Student: The target is a DUF6916 domain-containing protein from Sandaracinus amylolyticus.

Target sequence: MSERLDVSRYRALEGREFTLAPTSDDERWTLSLVLESVRDLGTRDGLSCYSLVFAQREGQSYAPQGTHRLTCSELGEQVLLVVPIGPGPGARMRYEVIFN

Starting minibinder: GLEEIEEELERALEENSFSPEDRIMMYKIFFYYKYFRFALEEGMKDDVREAARIIRRMARKFLEEGRPESEEAARLLRELLEALEEILEEL

Tutor: The structures and binding effects discussed here, however plausible, are computed rather than measured.

Student: What does p.Tyr27Val do in the binder's second helix?

Tutor: It is predicted to be strongly deleterious. Tyr27 lies against the target's Arg39, Leu41 and Ile98 and hydrogen bonds to its Ser51 and Glu96. With valine, no reliable binding pose emerges, suggesting that the starting design depends on tyrosine's reach and hydroxyl.

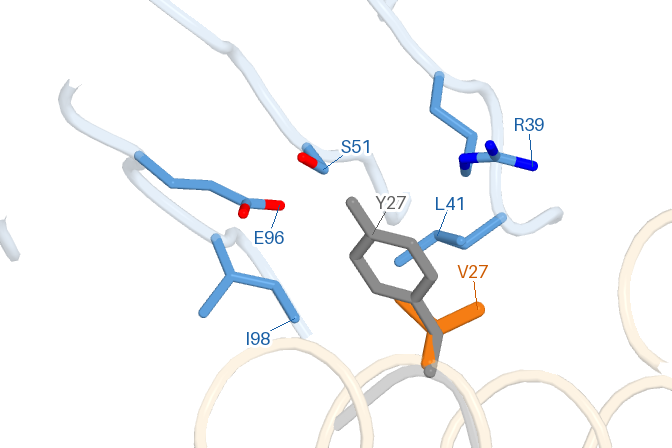
Binder mutation p.Tyr27Val, overlaid on the starting pose near target Arg39, Leu41, Ser51, Glu96 and Ile98, with the old side chain gray, the new one orange and target residues blue. Dashes in these pictures mark polar contacts in a single prediction; the text goes by what most predictions agree on, which may be fewer bonds.

Student: And p.Met25Glu, in the same helix?

Tutor: The predicted effect is large and positive. Methionine has no lasting contact with the target, whereas glutamate forms a salt bridge with target Arg44. That pairing probably outweighs the binder's Lys28 coming near the same positive charge. This variant becomes the parent.

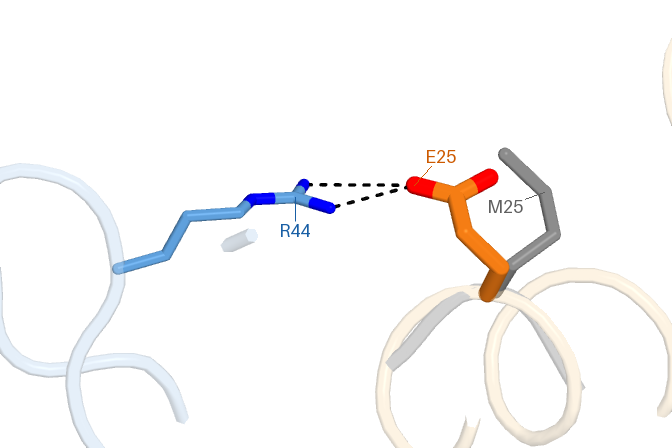
Binder mutation p.Met25Glu beside target Arg44.

Student: How does p.Tyr27Phe compare with that parent?

Tutor: It is expected to hurt badly. Phenylalanine touches the same target residues as tyrosine but cannot hydrogen bond to Ser51 or Glu96. A ring that covers these polar groups without satisfying them is probably costly.

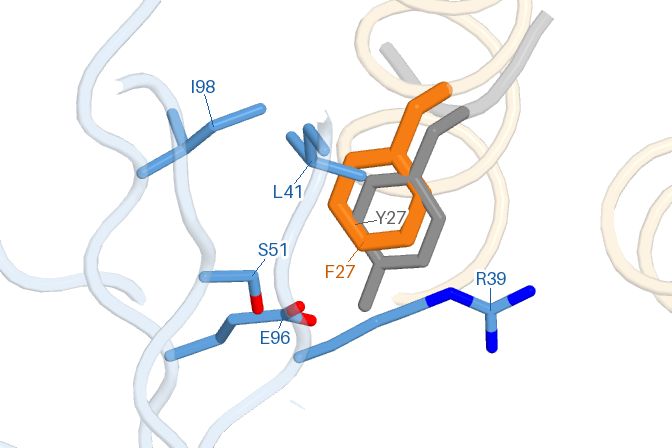
Binder mutation p.Tyr27Phe among target Arg39, Leu41, Ser51, Glu96 and Ile98.

Student: What about p.Tyr32Gln, further along the helix?

Tutor: This is predicted to be very harmful. Tyr32 has no consistent target contact in this parent, and glutamine adds a hydrogen bond to target Gln65. However, the binder's Tyr27 trades its hydrogen bonds with target Ser51 and Glu96 for one with Arg39, so the ring at 32 may help seat the whole helix.

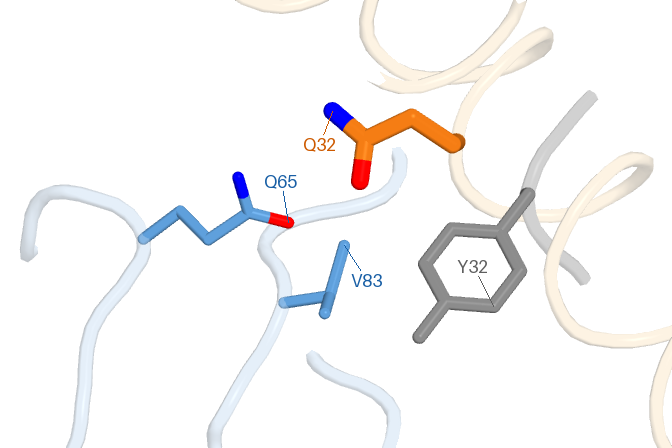
Binder mutation p.Tyr32Gln near target Gln65 and Val83.

Student: What happens with p.Phe31Ile/p.Phe38Trp, both in the second helix?

Tutor: The pair is predicted to be beneficial and becomes the new parent. Ile31 keeps phenylalanine's contacts with target Val83, Glu96 and Ile98. Trp38 still rests on target Tyr62, Pro84, Gly86 and Met93, though no longer on Ile85 or Pro87. The binder's Lys34 loses its salt bridge to target Glu96, but Tyr32 now lies against target Val83 and hydrogen bonds to Gln65. The helix may fit better, though neither mutation can take the credit alone.

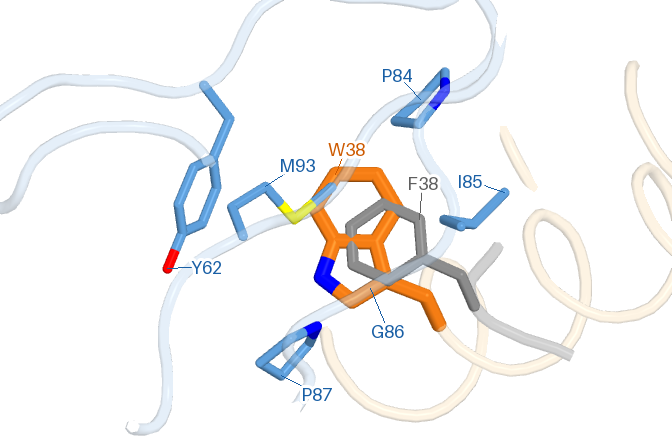
Binder mutation p.Phe38Trp with target Tyr62, Pro84, Ile85, Gly86, Pro87 and Met93.

Student: How does p.Tyr32Leu/p.Glu50Asn fare?

Tutor: The predicted effect is strongly negative. Leu32 still touches target Val83 but gives up Gln65. Asn50, in the binder's third helix, hydrogen bonds to that glutamine, which Glu50 only grazes, while binder Tyr27 loses its bond to target Ser51. The new bond apparently cannot compensate, although the two mutations' effects are inseparable here.

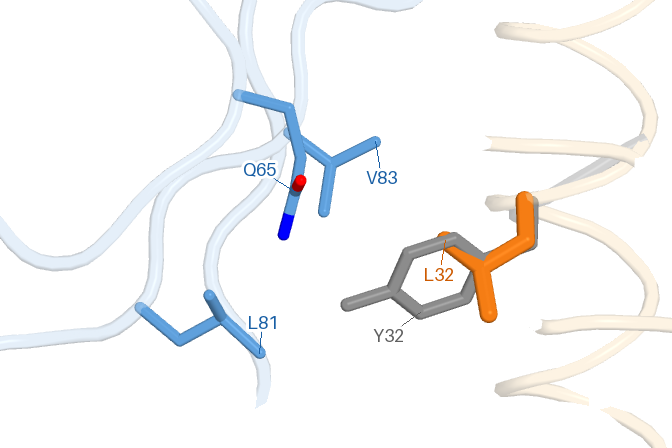
Binder mutation p.Tyr32Leu near target Gln65, Leu81 and Val83.

Student: What about shortening a side chain with p.Glu25Asp?

Tutor: That is predicted to be neutral. In this parent, Glu25 only brushes target Arg44. Aspartate forms a salt bridge with it, but the binder's Arg67 also approaches that arginine, perhaps offsetting the attraction. Glutamate stays.

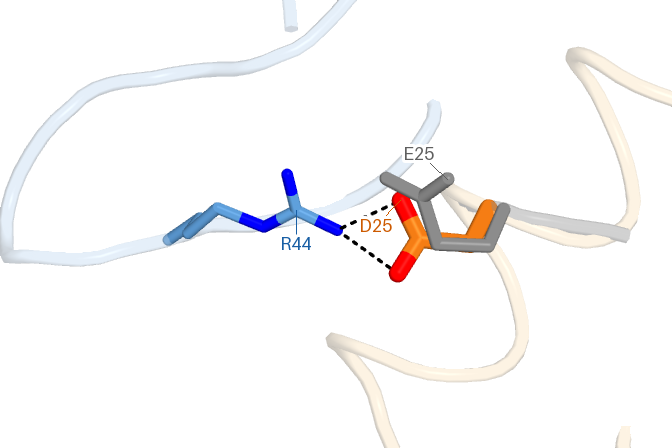
Binder mutation p.Glu25Asp beside target Arg44.

Student: And p.Ile24Tyr, one position earlier?

Tutor: It is expected to hurt. Isoleucine sits against target Arg44 and Cys49, and tyrosine keeps both while extending to Ile98 and Asn100. The contacts do not explain the setback, though a compact side chain may simply fit better.

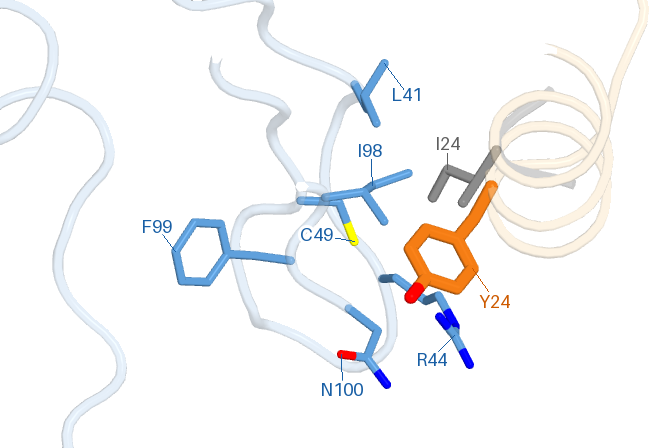
Binder mutation p.Ile24Tyr near target Leu41, Arg44, Cys49, Ile98 and Asn100.

Student: What does the larger ring of p.Tyr32Trp do?

Tutor: The mutation is predicted to be deleterious. Tryptophan preserves the packing against target Gln65 and Val83 but loses tyrosine's hydrogen bond to Gln65, which bonds to the binder's Glu50 instead. Tyrosine seems to suit this mixed polar and nonpolar patch better.

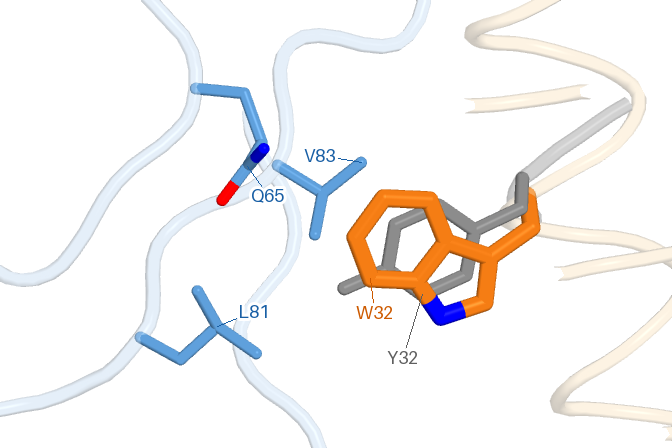
Binder mutation p.Tyr32Trp near target Gln65, Leu81 and Val83.

Student: How about p.Arg23Val, early in the second helix?

Tutor: It is predicted to be harmless, with no gain either. Both side chains merely skim target Leu41, so this position probably contributes little. Elsewhere, binder Lys34 regains its salt bridge to target Glu96 and Tyr27 loses its hydrogen bond to target Ser51. The parent is unchanged.

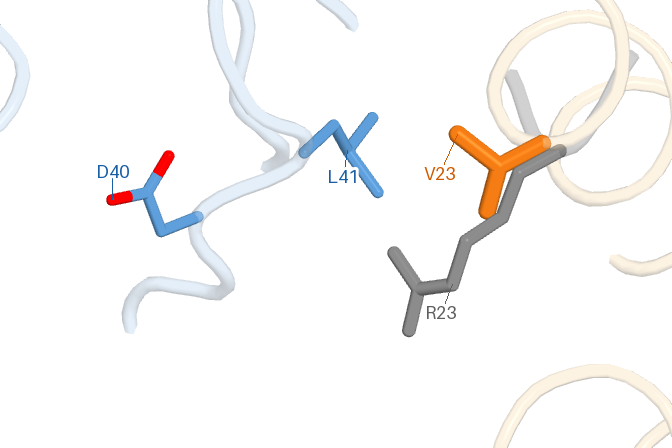
Binder mutation p.Arg23Val near target Asp40 and Leu41.

Student: What does p.Tyr27Val do in the current parent?

Tutor: This time it is expected to help, and it is carried forward. Valine gives up tyrosine's hydrogen bonds to target Ser51 and Glu96 but keeps the nonpolar contacts with Leu41 and Ile98. The binder's Ile24 now reaches target Leu41, and Lys34 pairs with target Glu96, although binder Arg23 comes near the like-charged target Arg39.

With Glu25, Ile31 and Trp38 present, the helix may no longer need tyrosine as an anchor, and a small side chain may let it settle better. The same mutation can thus have opposite predicted effects in different parents.

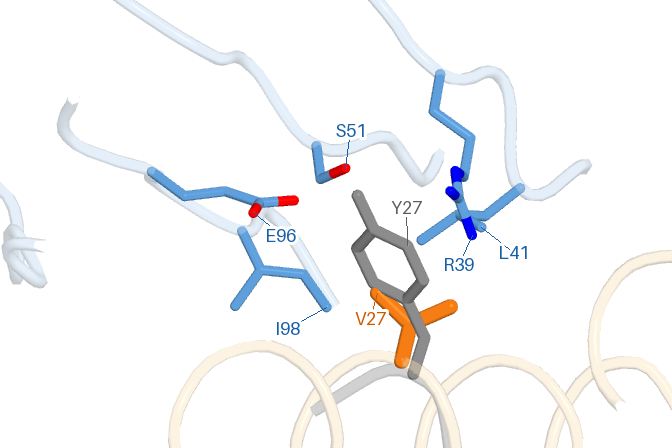
Binder mutation p.Tyr27Val among target Arg39, Leu41, Ser51, Glu96 and Ile98.

Student: What is the outlook for p.Tyr32Glu/p.Lys34Arg?

Tutor: The predicted effect is sharply negative. Arg34 reproduces lysine's packing on target Ile85 and its salt bridge to Glu96. Glu32 keeps a hydrogen bond to target Gln65 but loses the ring's packing there and on Val83. Binder Ile24 and Ile31 also slip off target Leu41 and Ile98, respectively. The missing ring is the likelier cause, but arginine cannot be cleared.

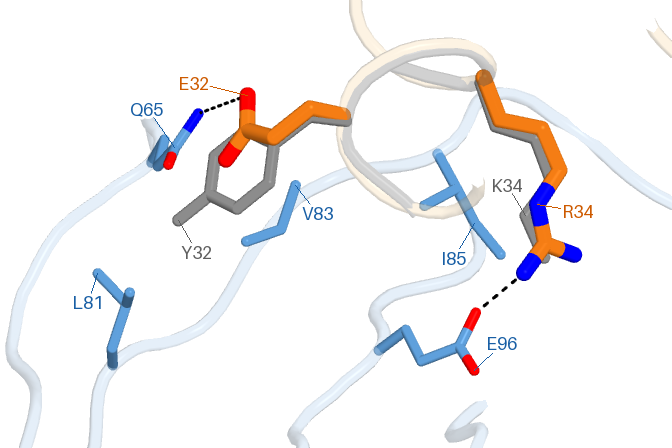
Binder mutations p.Tyr32Glu/p.Lys34Arg near target Gln65, Leu81, Val83, Ile85 and Glu96.

Student: And p.Ile24Tyr/p.Ile31Asn?

Tutor: Together they are predicted to be highly deleterious, and no trustworthy pose remains. In the parent, Ile24 covers target Leu41, Arg44 and Cys49, while Ile31 covers Val83, Glu96 and Ile98. Tyr24 is already unfavorable in an earlier parent, and a small polar residue at 31 plausibly adds to the damage.

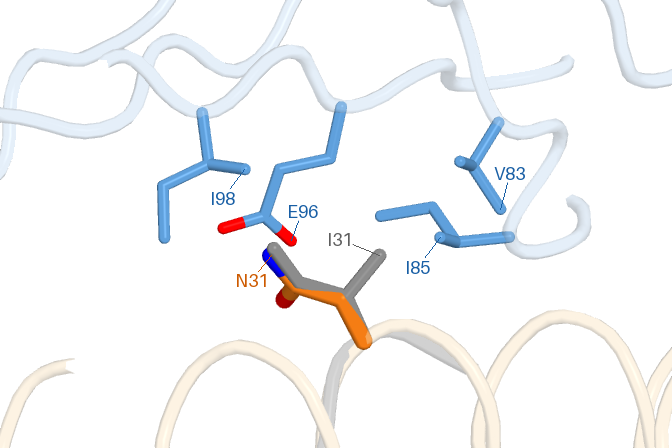
Binder mutation p.Ile31Asn, overlaid on the parent's pose near target Val83, Ile85, Glu96 and Ile98.

Student: What about p.Met44Lys, in a binder loop?

Tutor: No real change is predicted. Neither methionine nor lysine makes lasting contact with the target, so the added charge probably has nothing there to act on. Methionine is retained.

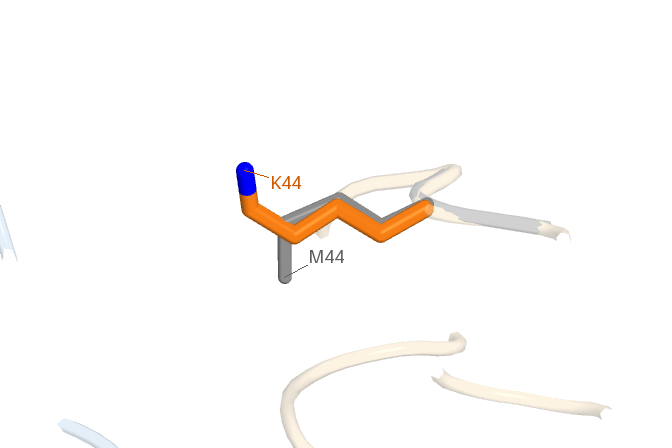
Binder mutation p.Met44Lys, with no target residue close enough to draw.

Student: How does p.Ile31Gln/p.Arg37Gln turn out?

Tutor: It is expected to hurt considerably. Gln31 keeps isoleucine's target neighbors and adds hydrogen bonds to the backbone and side chain of Glu96. Further along the helix, Gln37 loses arginine's faint contact with target Ile85. Burying an amide beside target Val83 and Ile98 may cost more than the bonds repay, though the mutation at 37 could contribute.

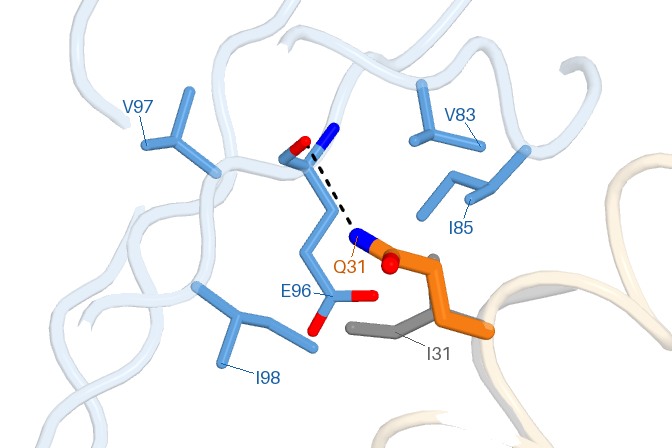
Binder mutation p.Ile31Gln near target Val83, Ile85, Glu96, Val97 and Ile98.

Student: What comes of p.Lys28Val/p.Tyr32Trp?

Tutor: The combination is predicted to be neutral and is not adopted. Val28 touches target Ile98 and Asn100, as lysine does. Trp32 loses the hydrogen bond to target Gln65 but extends its packing to Leu81, and binder Glu25 forms a salt bridge with target Arg44. Valine might offset a cost from tryptophan, but tryptophan's earlier result comes from a different parent, so that is uncertain.

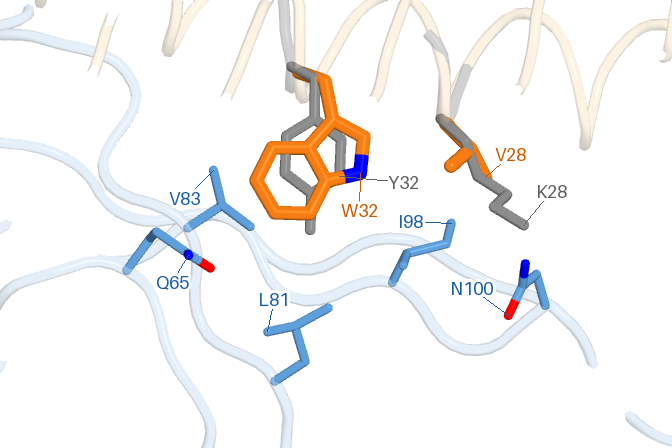
Binder mutations p.Lys28Val/p.Tyr32Trp near target Gln65, Leu81, Val83, Ile98 and Asn100.

Student: And p.Lys28Asn/p.Ile31Leu?

Tutor: This variant is predicted to be severely harmful. Asn28 hardly reaches target Ile98 and Asn100, while Leu31 keeps isoleucine's partners. Binder Tyr32 loses its hydrogen bond to target Gln65, and Glu21 leaves target Arg44. Less nonpolar surface at 28, different branching at 31, or both could unsettle the helix.

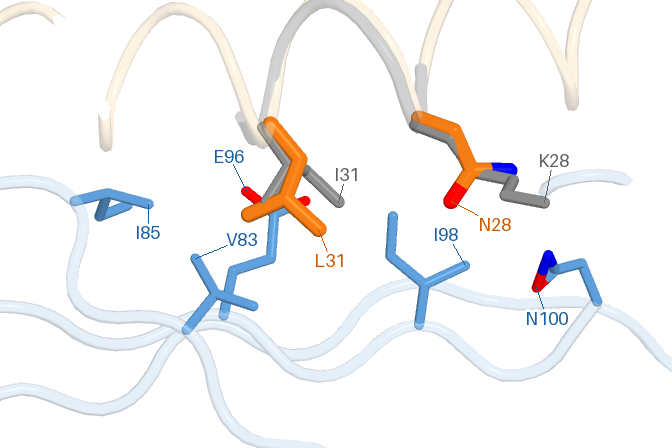
Binder mutations p.Lys28Asn/p.Ile31Leu near target Val83, Ile85, Glu96, Ile98 and Asn100.

Student: What does p.Ile31Phe, which restores the starting residue, do?

Tutor: Its predicted effect is large and negative. The ring leaves target Val83 and Ile98 for Val53 and Ile85, while still touching Glu96. Binder Val27 loses target Leu41, and Lys34 loses its salt bridge. As the only mutation here, it shows that this parent favors isoleucine, probably because phenylalanine's bulk displaces the helix.

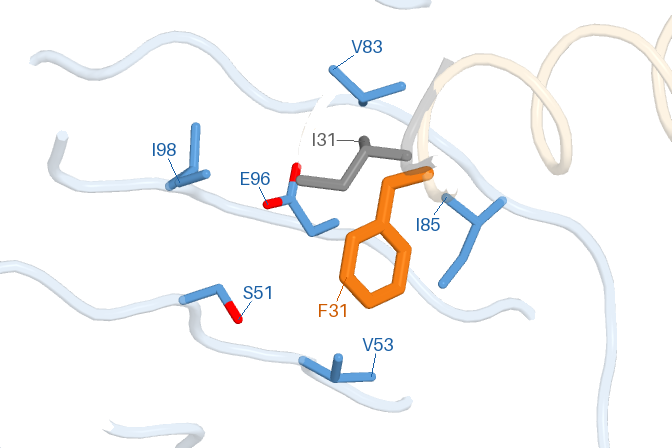
Binder mutation p.Ile31Phe among target Ser51, Val53, Val83, Ile85, Glu96 and Ile98.

Student: What about p.Ser19Glu, in the loop before the second helix?

Tutor: It is expected to make no appreciable difference. Neither serine nor glutamate engages the target steadily, which likely explains the tolerance. Serine stays.

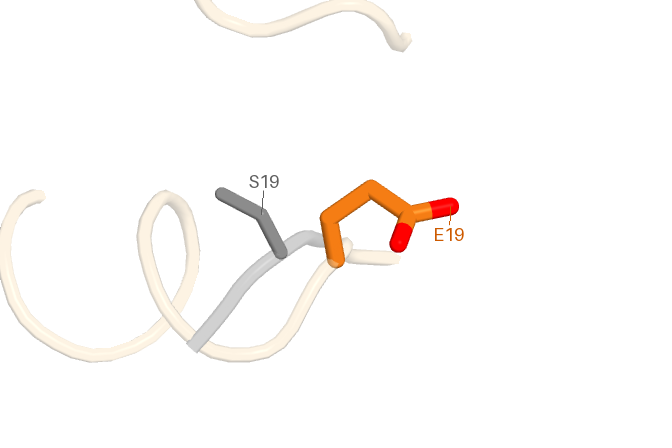
Binder mutation p.Ser19Glu, with no target residue close enough to draw.

Student: Which design is best overall?

Tutor: The one carrying p.Met25Glu/p.Tyr27Val/p.Phe31Ile/p.Phe38Trp. It is predicted to be far better than the starting design, with a confidently modelled interface.

Final sequence: GLEEIEEELERALEENSFSPEDRIEMVKIFIYYKYFRWALEEGMKDDVREAARIIRRMARKFLEEGRPESEEAARLLRELLEALEEILEEL

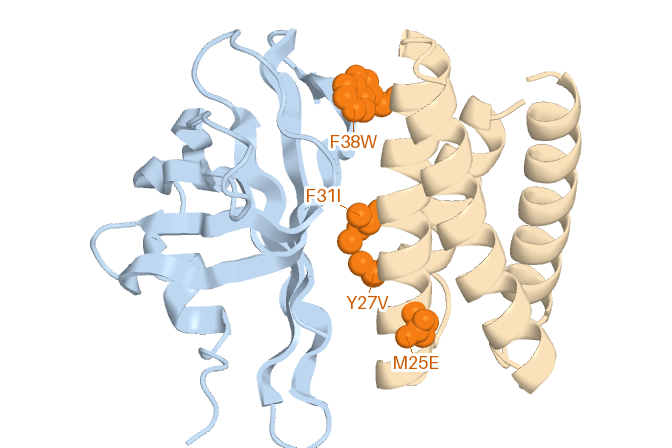
The final complex, with the target pale blue, the binder pale orange and the side chains that differ from the start as orange spheres.

Student: What does this target want from a binder?

Tutor: The predictions favor a helix laid across its strands, with compact, branched nonpolar residues at binder positions 24, 27 and 31. Ile24 and Val27 share target Leu41, and Ile31 fits against target Val83 and Ile98. Valine at 27 is favored only after the other retained mutations; earlier, that position needs tyrosine with its hydroxyl.

Aromatic residues hold the far end. Binder Tyr32 and Tyr35 lie against target Gln65 and Val83, with Tyr32 adding a hydrogen bond, and Trp38 covers target Tyr62, Pro84, Gly86 and Met93. Tyr35 is never varied and Trp38 never changed alone, so their individual worth is unknown.

Binder Lys28 supplies packing against target Ile98 and Asn100, and Lys34 pairs with target Glu96. An acidic residue at 25, near target Arg44, is favored, although its salt bridge is not steady in the final design. Binder positions 19, 23 and 44 tolerate the substitutions tried.

The predictions argue against tyrosine at 24, phenylalanine at 27, a return to phenylalanine at 31 and nonaromatic residues at 32. Polar residues at 31 also look unfavorable, though they appear only in paired mutations. Above all, a new hydrogen bond or extra contact does not ensure stronger predicted binding, since the fit of the whole helix seems to matter more.